Redesigning a minibinder against a hemerythrin-like protein

The target was a hemerythrin-like domain-containing protein from Campylobacterales.

Target sequence: MFFGLFTPKKKSRIPLFDAKLIKKFHHDHIKLVKSIGDINKALEQGNSHKVKKLLLRLRMEILGHFMEEDIKLYWYLKDYYKDEENANSLVKTFDTSIKMIQKDVIKFLDYYTQDYVPLDMEFQQKFDMMVSKLASRIESEESNLYPLYQK

Starting minibinder: NDPEELLRELIEEFEEDEDYLLIKEIVFRAYLAFRDFDNPNARREAARILFRIWEALNALEDDENREEILKRIRELLKELRELFEKLMRARQ

Co-folded model of the target and the binder:
Amino acid sequence: MFFGLFTPKKKSRIPLFDAKLIKKFHHDHIKLVKSIGDINKALEQGNSHKVKKLLLRLRMEILGHFMEEDIKLYWYLKDYYKDEENANSLVKTFDTSIKMIQKDVIKFLDYYTQDYVPLDMEFQQKFDMMVSKLASRIESEESNLYPLYQK
Amino acid sequence: NDPEELLRELIEEFEEDEDYLLIKEIVFRAYLAFRDFDNPNARREAARILFRIWEALNALEDDENREEILKRIRELLKELRELFEKLMRARQ
């Protein structure tokens, strides 16, 4: 039924290899870490309005990063390693775990970027937990996932 | 979470010259809604179109090429609408 509508004659639109992609993702990670540091400084200063503004910025930065990784990295790697059992399993593991992390991060940022939501002790505890998970994920991506990105 | 409603919202907000930050929010929500489709090629095509809209919205911070960028976004929204219409016909 779908066969004729999407013209399967054309080859898959798997993204082309981009030699600058991993360097861009490293820069994205540095920016995310810097944004988190700025939020911590604003929290230490008791500047709730600045914290809300910085959380909105962090939200946009991280959502764009998630989308670009999915479209340019994960689709490429799944195709590239589809017939290599060990690498395929690793890519799938990273893809599954990132979706869980994305859900948690998105839920946190959706809630705390609302103006009426207080930045209380629960916020601080959940923010620190989210940061810890993101830092651990970034480290694992750079050490184990990104090296798989090859032409 | 309804791709049809989100697509309508995206087109309406863009046509009304609204805050591009709000439009980017709707783009991401649409990306998530299309990610759950059971048609892999439709998911990939929708995601690619939505990300190109996201990139174009980011480029609007540079006023030098604003009208050209807006034309490109309108073209991408048309492509997305056409994709969605094909998907809805196929599901009926």
């Amino acid at each position: 039924m779908f066969f004729g509508l999407f013209t399967p004659k054309k080859k898959s639109r798997i993204p082309l290899f981009d030699a600058k992609l991993i360097k861009k993702f490293h820069h994205d990670h540095i920016k995310l870490v810097k944004s988190i540091g700025d939020i911590n400084k604003a929290l230490e200063q008791g500047n709730s309005h600045k914290v809300k503004k910085l959380l909105l910025r962090l939200r946009m930065e991280i959502l764009g990063h998630f989308m670009e990784e999915d479209i340019k990295l994960y689709w490429y790697l799944k195709d590239y390693y589809k017939d290599e059992e060990n690498a395929n399993s690793l890519v799938k593991t990273f893809d599954t775990s990132i979706k869980m992390i994305q859900k948690d991060v998105i839920k946190f940022l959706d809630y705390y970027t609302q103006d009426y939501v207080p930045l209380d002790m629960e916020f601080q505890q959940k923010f620190d937990m989210m940061v810890s998970k993101l830092a651990s994920r970034i480290e694992s991506e750079e050490s184990n996932l990104y090296p798989l990105y090859q032409k | 979470n309804d791709p049809e409603e989100l697509l309508r919202e995206l087109i309406e907000e863009f046509e009304e010259d609204e805050d591009y930050l709000l439009i980017k929010e709707i783009v991401f929500r649409a990306y998530l809604a299309f990610r759950d489709f059971d048609n892999p090629n439709a998911r990939r095509e929708a995601a690619r179109i939505l990300f190109r809209i996201w990139e174009a919205l980011n480029a609007l911070e540079d006023d030098e090429n604003r009208e050209e960028i807006l034309k490109r976004i309108r073209e991408l929204l048309k492509e997305l609408r056409e994709l969605f219409e094909k998907l809805m016909r196929a599901r009926q």

All structures and binding outcomes here were computed, and none was checked by experiment.

The first candidate changed the binder's Ala90 to Thr, in helix 4, where the alanine lay against the target's Phe2. This was predicted to leave binding about the same, and the starting design remained the parent sequence. Threonine found no lasting contact, which suggested that the touch on Phe2 mattered little.

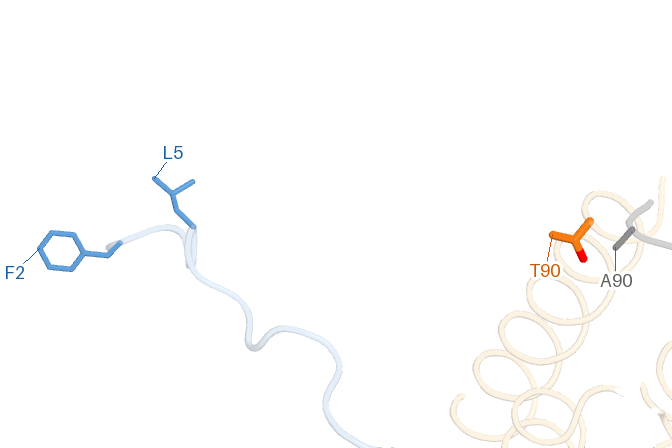
Ala90 to Thr near the target's Phe2 and Leu5, with the old side chain gray, the new one orange and target residues blue. Throughout, dashed lines are the polar contacts of just the one model drawn; the text follows the consensus of the predictions, so the two can differ.

Next came Arg48 to Glu in the binder's helix 3. The arginine sat close to another positive side chain, the target's Arg13. Predicted binding hardly moved, and the replacement was not kept. Glutamate removed the pairing of like charges, but it only grazed the target's Ile71 and made no salt bridge with Arg13.

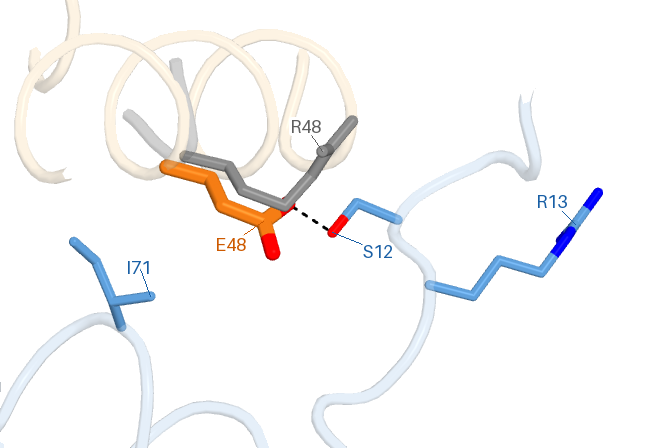
Arg48 to Glu, with the target's Ser12, Arg13 and Ile71.

Further along helix 3, the binder's Trp54 rested on the target's Leu63, Gly64 and Met67. Changing Trp54 to Ile was predicted to weaken binding, so the parent sequence stood. Isoleucine held no steady contact, and the binder shifted. Glycine leaves an open patch on a helix, which a broad ring can probably cover better than a short, branched side chain.

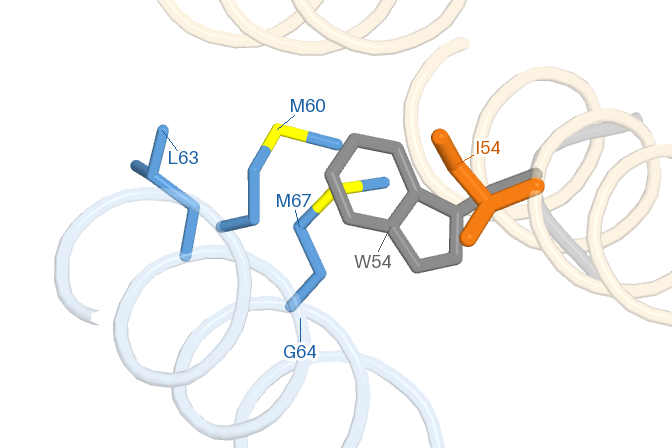
Trp54 to Ile, with the target's Met60, Leu63, Gly64 and Met67.

One candidate paired Phe51 to Arg with Leu87 to Val. The phenylalanine, in helix 3, lay against the target's Met67, Glu68 and Ile71, while the leucine just brushed its Phe2. The pair was predicted to impair binding and was dropped. The binder docked differently, with Arg51 now on the target's Leu63, salt-bridged to Asp110 and near the like-charged Arg59; Val87 had no stable partner. Putting a charge in place of a well-packed ring was the likelier cause, though neither replacement was tried alone.

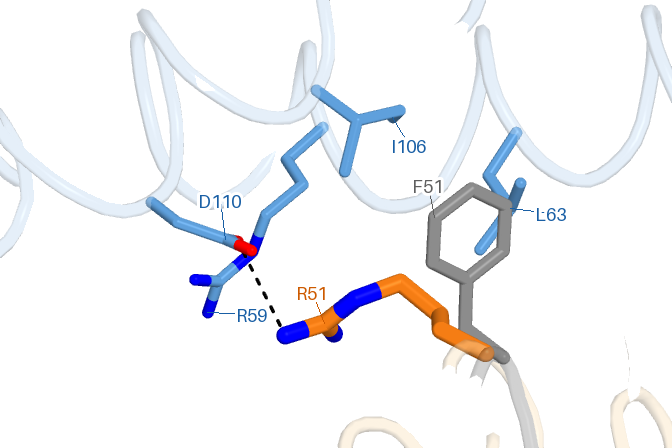
Phe51 to Arg, with the old binder laid onto the new pose beside the target's Arg59, Leu63, Ile106 and Asp110.

Glu25 to Leu and Arg44 to Tyr were then made together. In helix 2, the glutamate had formed a salt bridge with the target's Arg59 and touched Met60; in helix 3, the arginine had leaned on the target's Trp75. This candidate was predicted to strengthen binding and became the parent sequence. Leu25 packed against Arg59 and Met60, while Tyr44 kept Trp75 and added the target's Arg13 and Pro15. Broader nonpolar contact may have outweighed the lost salt bridge, but the credit could not be divided between the replacements.

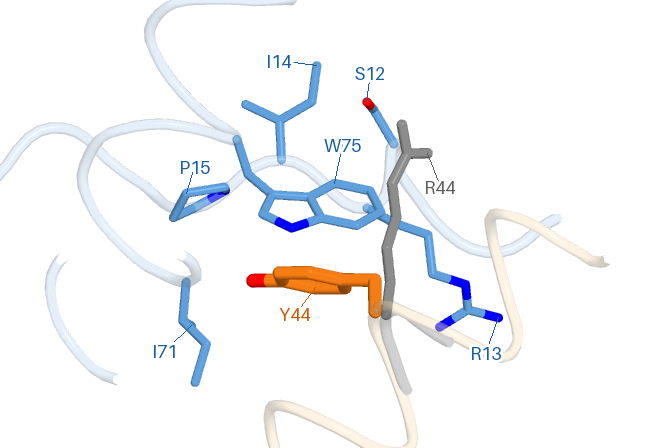
Arg44 to Tyr, with the target's Arg13, Pro15, Ile71 and Trp75.

With the binder's new leucine sitting on the target's Arg59 and Met60, the following candidate changed Leu25 to Trp. Binding was predicted to weaken, and leucine stayed. The tryptophan lay instead on the target's Leu63 and Asp110, the binder shifted, and its Tyr44 left Arg13 and Pro15. The ring was probably too bulky for the original fit, and new polar contacts elsewhere did not compensate.

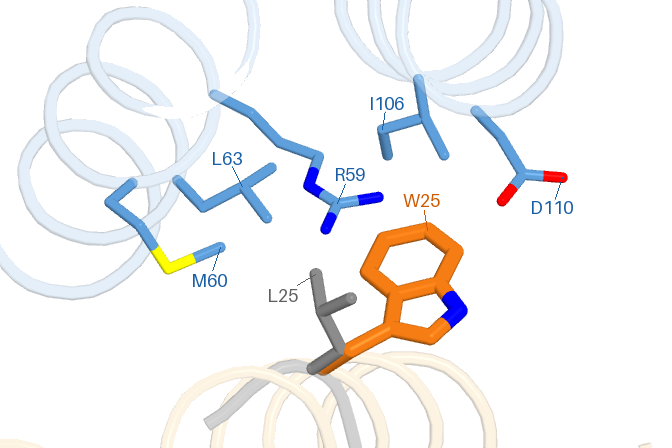
Leu25 to Trp, with the target's Arg59, Met60, Leu63 and Asp110.

The binder's Tyr31, in helix 2, packed on the target's Met67 and Asp70 and hydrogen-bonded to the latter. Tyr31 to Phe made no appreciable difference to predicted binding and was not adopted at this point. Phenylalanine lost the hydrogen bond but kept the packing and reached the target's Ile71, so the ring seemed to matter more than its hydroxyl.

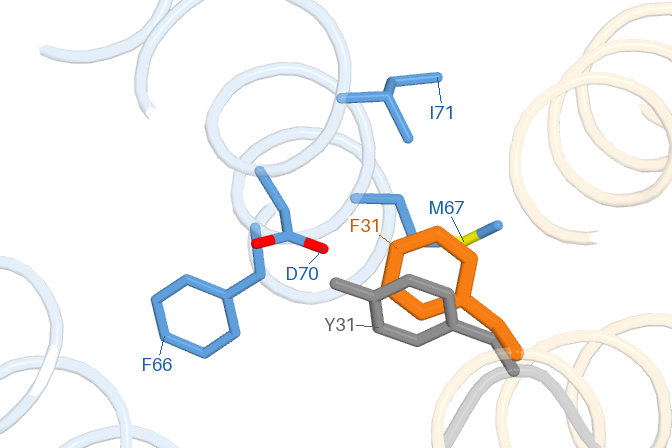
Tyr31 to Phe, with the target's Phe66, Met67, Asp70 and Ile71.

Ala47 to Pro altered a helix 3 residue that touched the target's Ile71. It was predicted to improve binding and joined the parent sequence. Proline contacted both Ile71 and Trp75, and the binder's Asn41 and Arg48 gained hydrogen bonds to the target's Arg13, although Glu45 lost its salt bridge there. Proline often disrupts helices, but near the start of one it can be accommodated, and here its compact ring may have filled a nonpolar gap.

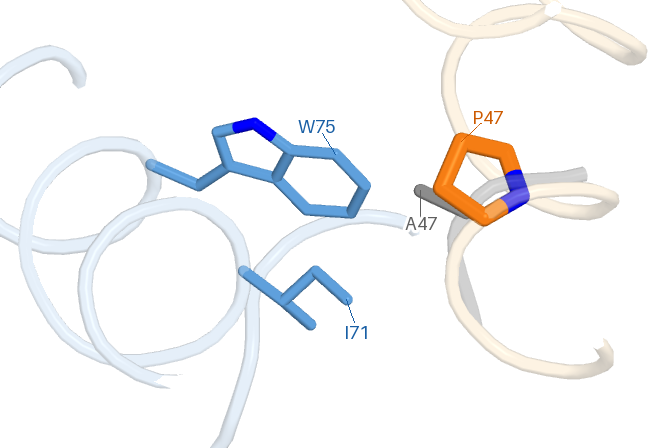
Ala47 to Pro, with the target's Ile71 and Trp75.

In this parent sequence, Trp54 covered the target's Met60, Leu63, Gly64 and Met67. Trp54 to Tyr was predicted to impair binding severely and was set aside. Tyrosine retained only Gly64 and Met67, and the binder's Leu21 and Leu25 also came off Met60. In this setting, the smaller ring apparently left the patch too loosely packed.

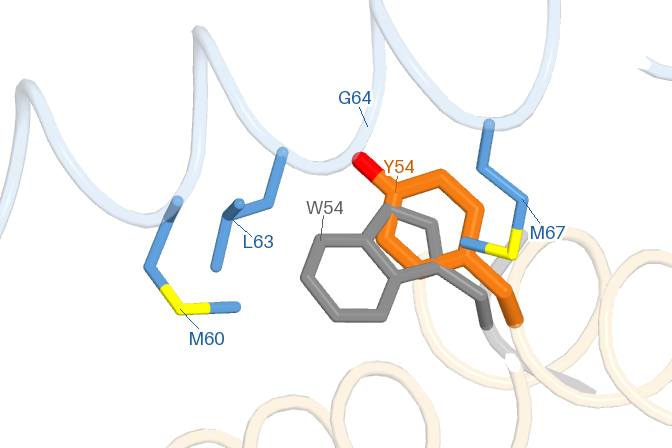
Trp54 to Tyr, with the target's Met60, Leu63, Gly64 and Met67.

Another candidate changed Lys24 to Ile in helix 2, where the lysine lay against the target's Met60. Predicted binding weakened sharply, and lysine was retained. The binder took up a different pose, with Ile24 on the target's Ile71. The contacts did not explain why this replacement moved the whole binder.

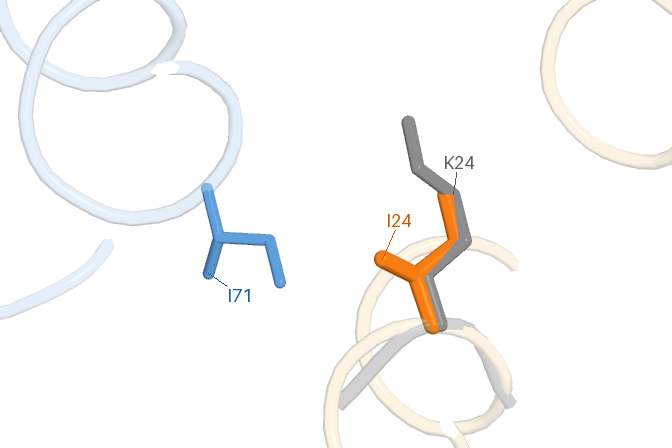
Lys24 to Ile, with the old binder laid onto the new pose beside the target's Ile71.

Phe28 to Tyr, Trp54 to Tyr and Ile69 to Ala were tested as a group. Phe28, in helix 2, sat on the target's Leu63, Met67 and Ile106; Trp54 covered its patch around Gly64; and the binder's Ile69 had no regular target contact. The group was predicted to weaken binding greatly and was discarded. Tyr28 kept the same partners, Ala69 stayed clear of the target, and Tyr54 hydrogen-bonded to the Met60 backbone but lost Leu63. Since Trp54 to Tyr alone had been very costly, little could be inferred about its companions.

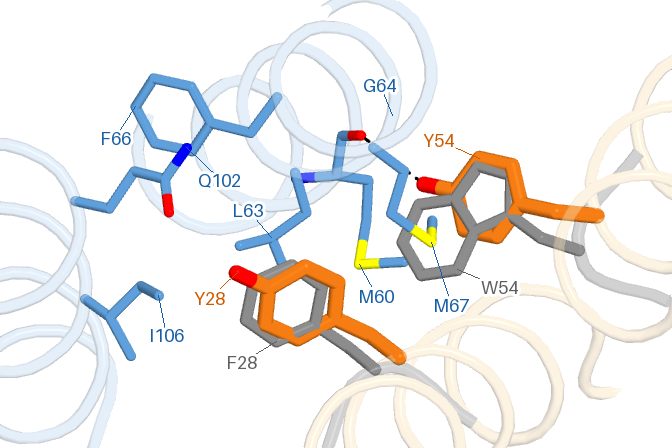
Trp54 to Tyr and Phe28 to Tyr, with the target's Met60, Leu63, Gly64, Met67 and Ile106.

The next candidate combined Tyr31 to Phe, Glu45 to Ala and Pro47 to Met. The tyrosine had contacted the target's Met67, Asp70 and Ile71, the glutamate had skimmed Lys11, and the proline had rested on Ile71 and Trp75. Together they were predicted to impair binding heavily, and none was kept. No reliable docking emerged, so there were no new contacts to interpret. Phe31 had been tolerated earlier, which cast suspicion on the other replacements, perhaps the long methionine in proline's small space.

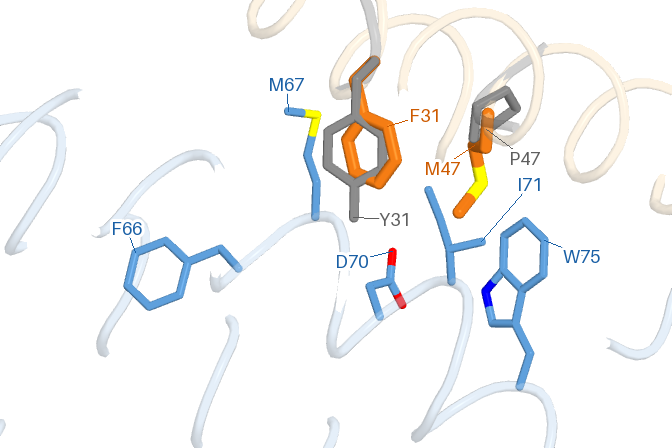
Tyr31 to Phe and Pro47 to Met, with the variant laid onto the earlier design's pose beside the target's Met67, Asp70, Ile71 and Trp75.

Leu25 to Phe, Phe28 to Ile and Tyr44 to Phe followed. The old residues had touched, respectively, the target's Arg59 and Met60; its Leu63, Met67 and Ile106; and its Arg13 and Trp75. The prediction was for weaker binding, leaving the parent sequence in place. Phe44 preserved its contacts, but Phe25 held only Arg59 and Ile28 only Leu63. Thinner packing along helix 2 was a plausible cause.

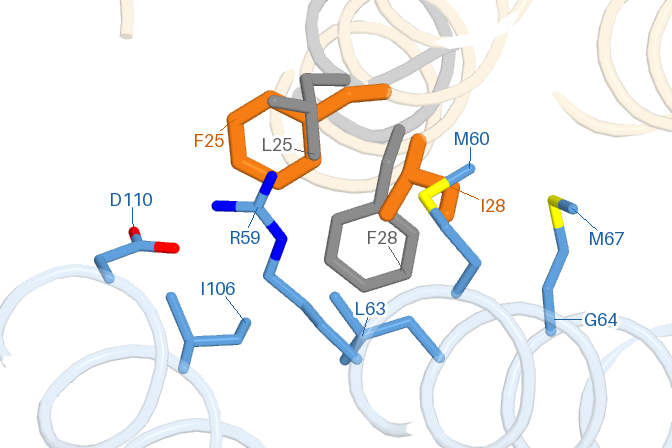
Phe28 to Ile and Leu25 to Phe, with the target's Arg59, Met60, Leu63, Met67 and Ile106.

Then came Phe28 to Val, with Asp36 to Asn and Glu45 to Asn. Unlike the well-packed phenylalanine, the aspartate had no consistent target partner, and the glutamate only just reached the target's Lys11. This set was predicted to weaken binding markedly and was not retained. Valine touched only the target's Leu63, neither asparagine made a lasting contact, and the binder's Trp54 slipped off Leu63. The missing ring probably mattered most, although the lost negative charges could have contributed.

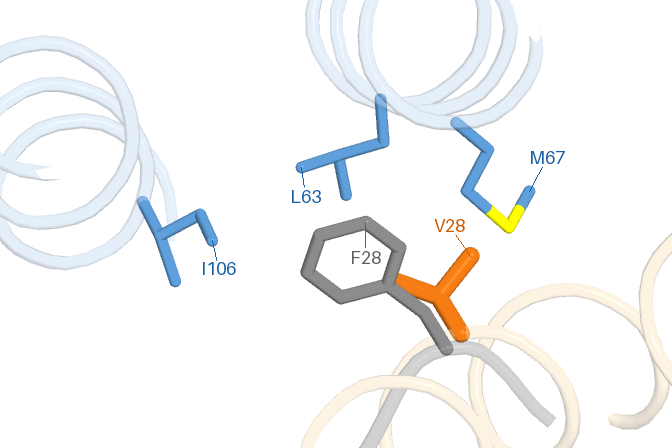
Phe28 to Val, with the target's Leu63, Met67 and Ile106.

Phe28 to Ile was also tried by itself, replacing the ring that spanned the target's Leu63, Met67 and Ile106. It was predicted to impair binding, so phenylalanine remained. Isoleucine reached only Leu63, and the binder's Leu25, Pro47 and Trp54 each lost packing as well. Being hydrophobic was evidently not enough: the position seemed to need the reach of a ring.

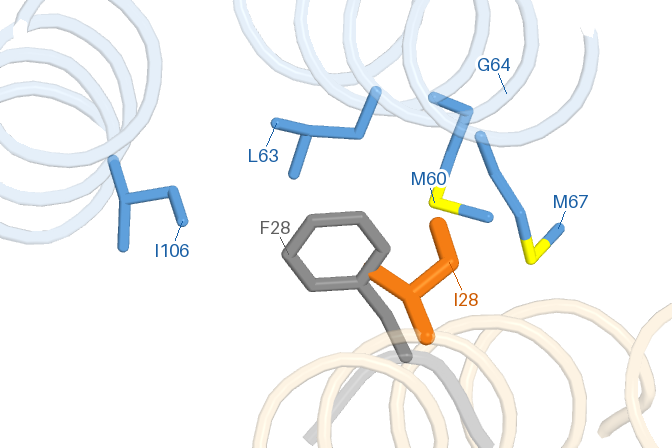
Phe28 to Ile, with the target's Met60, Leu63, Met67 and Ile106.

Tyr31 to Phe returned alongside Glu61 to Lys. The tyrosine lay on the target's Met67, Asp70 and Ile71, while the glutamate, in helix 3, had no steady partner on the target. Binding was predicted to stay much as it was, and the parent sequence did not change. Phe31 kept that packing without the hydrogen bond to Asp70, and Lys61 remained out of contact, which probably explained why reversing its charge mattered so little.

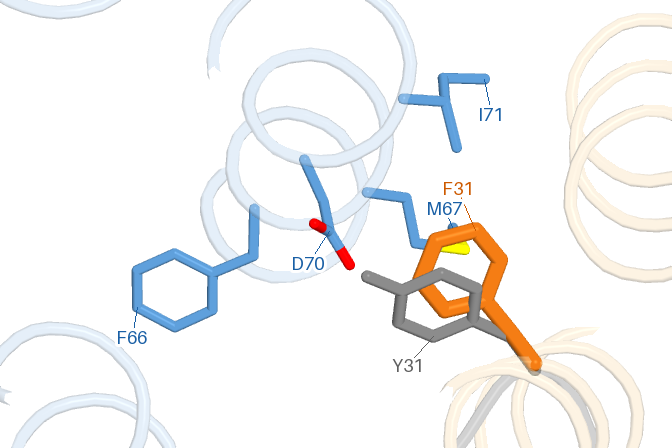
Tyr31 to Phe, with the target's Met67, Asp70 and Ile71.

Tyr31 to Phe was next paired with Trp54 to Tyr, altering the rings over the target's Met67, Asp70 and Ile71 and over its Met60, Leu63, Gly64 and Met67. The pair was predicted to weaken binding and was passed over. Phe31 packed as before, and Tyr54 hydrogen-bonded to the Met60 backbone, but it gave up packing on Met60 and Leu63. The binder's Lys24 and Leu25 also left Met60, and the new bond apparently could not offset these losses.

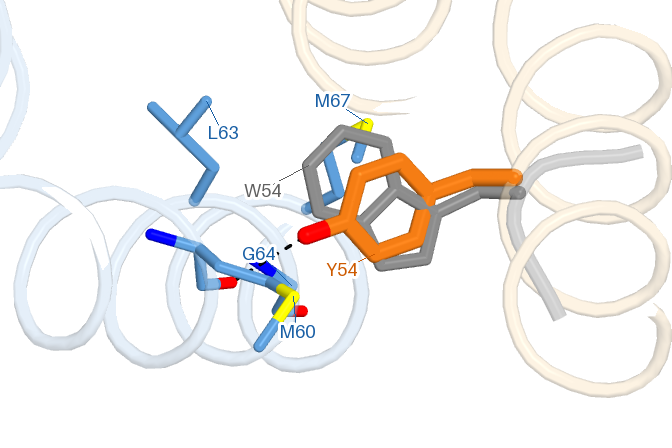
Trp54 to Tyr, with the target's Met60, Leu63, Gly64 and Met67.

A further candidate made Tyr31 to Phe and Trp54 to Tyr at those same aromatic sites and added Arg29 to Lys, in helix 2, where the arginine had no settled target contact. It was predicted to improve binding, and all three replacements entered the parent sequence. Lys29 formed a salt bridge with the target's Asp110, while Phe31 and Tyr54 made the same contacts as in the previous candidate. The binder's Leu25 moved from Met60 onto Ile106 and Asp110, and its Leu21 gained a backbone hydrogen bond to the target's Arg59. Only Lys29 separated these two candidates, so it made the difference in this background, perhaps by anchoring helix 2 in a position that suited Tyr54. It was never tested alone.

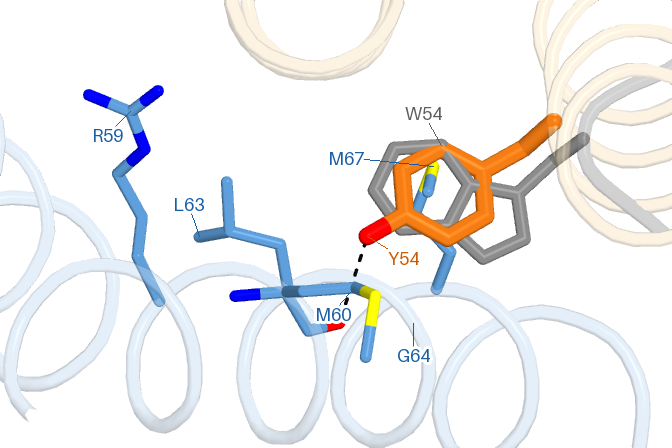
Trp54 to Tyr, with the target's Arg59, Met60, Leu63, Gly64 and Met67.

That candidate was the best overall, with a confidently modelled interface and much stronger predicted binding than the starting design. It carried Glu25 to Leu, Arg29 to Lys, Tyr31 to Phe, Arg44 to Tyr, Ala47 to Pro and Trp54 to Tyr.

Final minibinder: NDPEELLRELIEEFEEDEDYLLIKLIVFKAFLAFRDFDNPNARYEAPRILFRIYEALNALEDDENREEILKRIRELLKELRELFEKLMRARQ

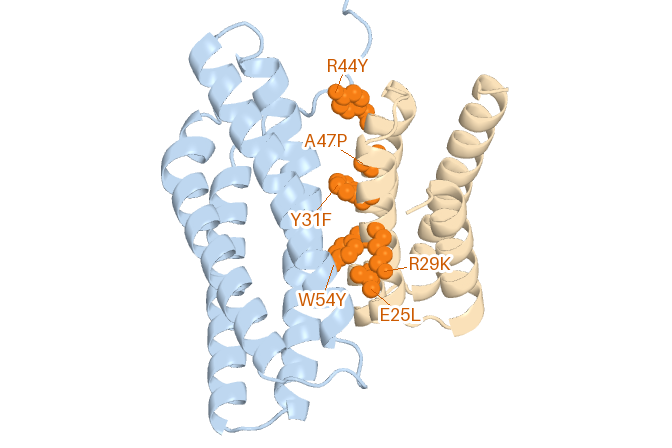
The whole final complex, with the target pale blue, the binder pale orange and side chains that differ from the start as orange spheres.

Taken together, the predictions favored aromatic rings from binder helices 2 and 3 surrounding the target's Met67. Binder Phe28 spanned the target's Leu63, Phe66, Met67 and Ile106, Phe51 reached Ile71, and position 31 accepted Phe or Tyr. Position 54 called for a ring over the target's Gly64: tryptophan in general, with tyrosine favored only in the company of Lys29 and Phe31.

Around that core, the predictions favored binder Leu25 beside the target's Arg59 and Ile106, with Pro47 and Tyr44 against its Trp75. Polar partners lined the edges, where binder Lys29, Arg35 and Asp36 paired with the target's Asp110, Asp70 and Lys99, respectively, and binder Asn41 and Arg48 hydrogen-bonded to its Arg13. The predictions went against short, branched side chains at binder positions 28 and 54, tryptophan at 25, isoleucine at 24 and, less certainly, arginine at 51 and methionine at 47.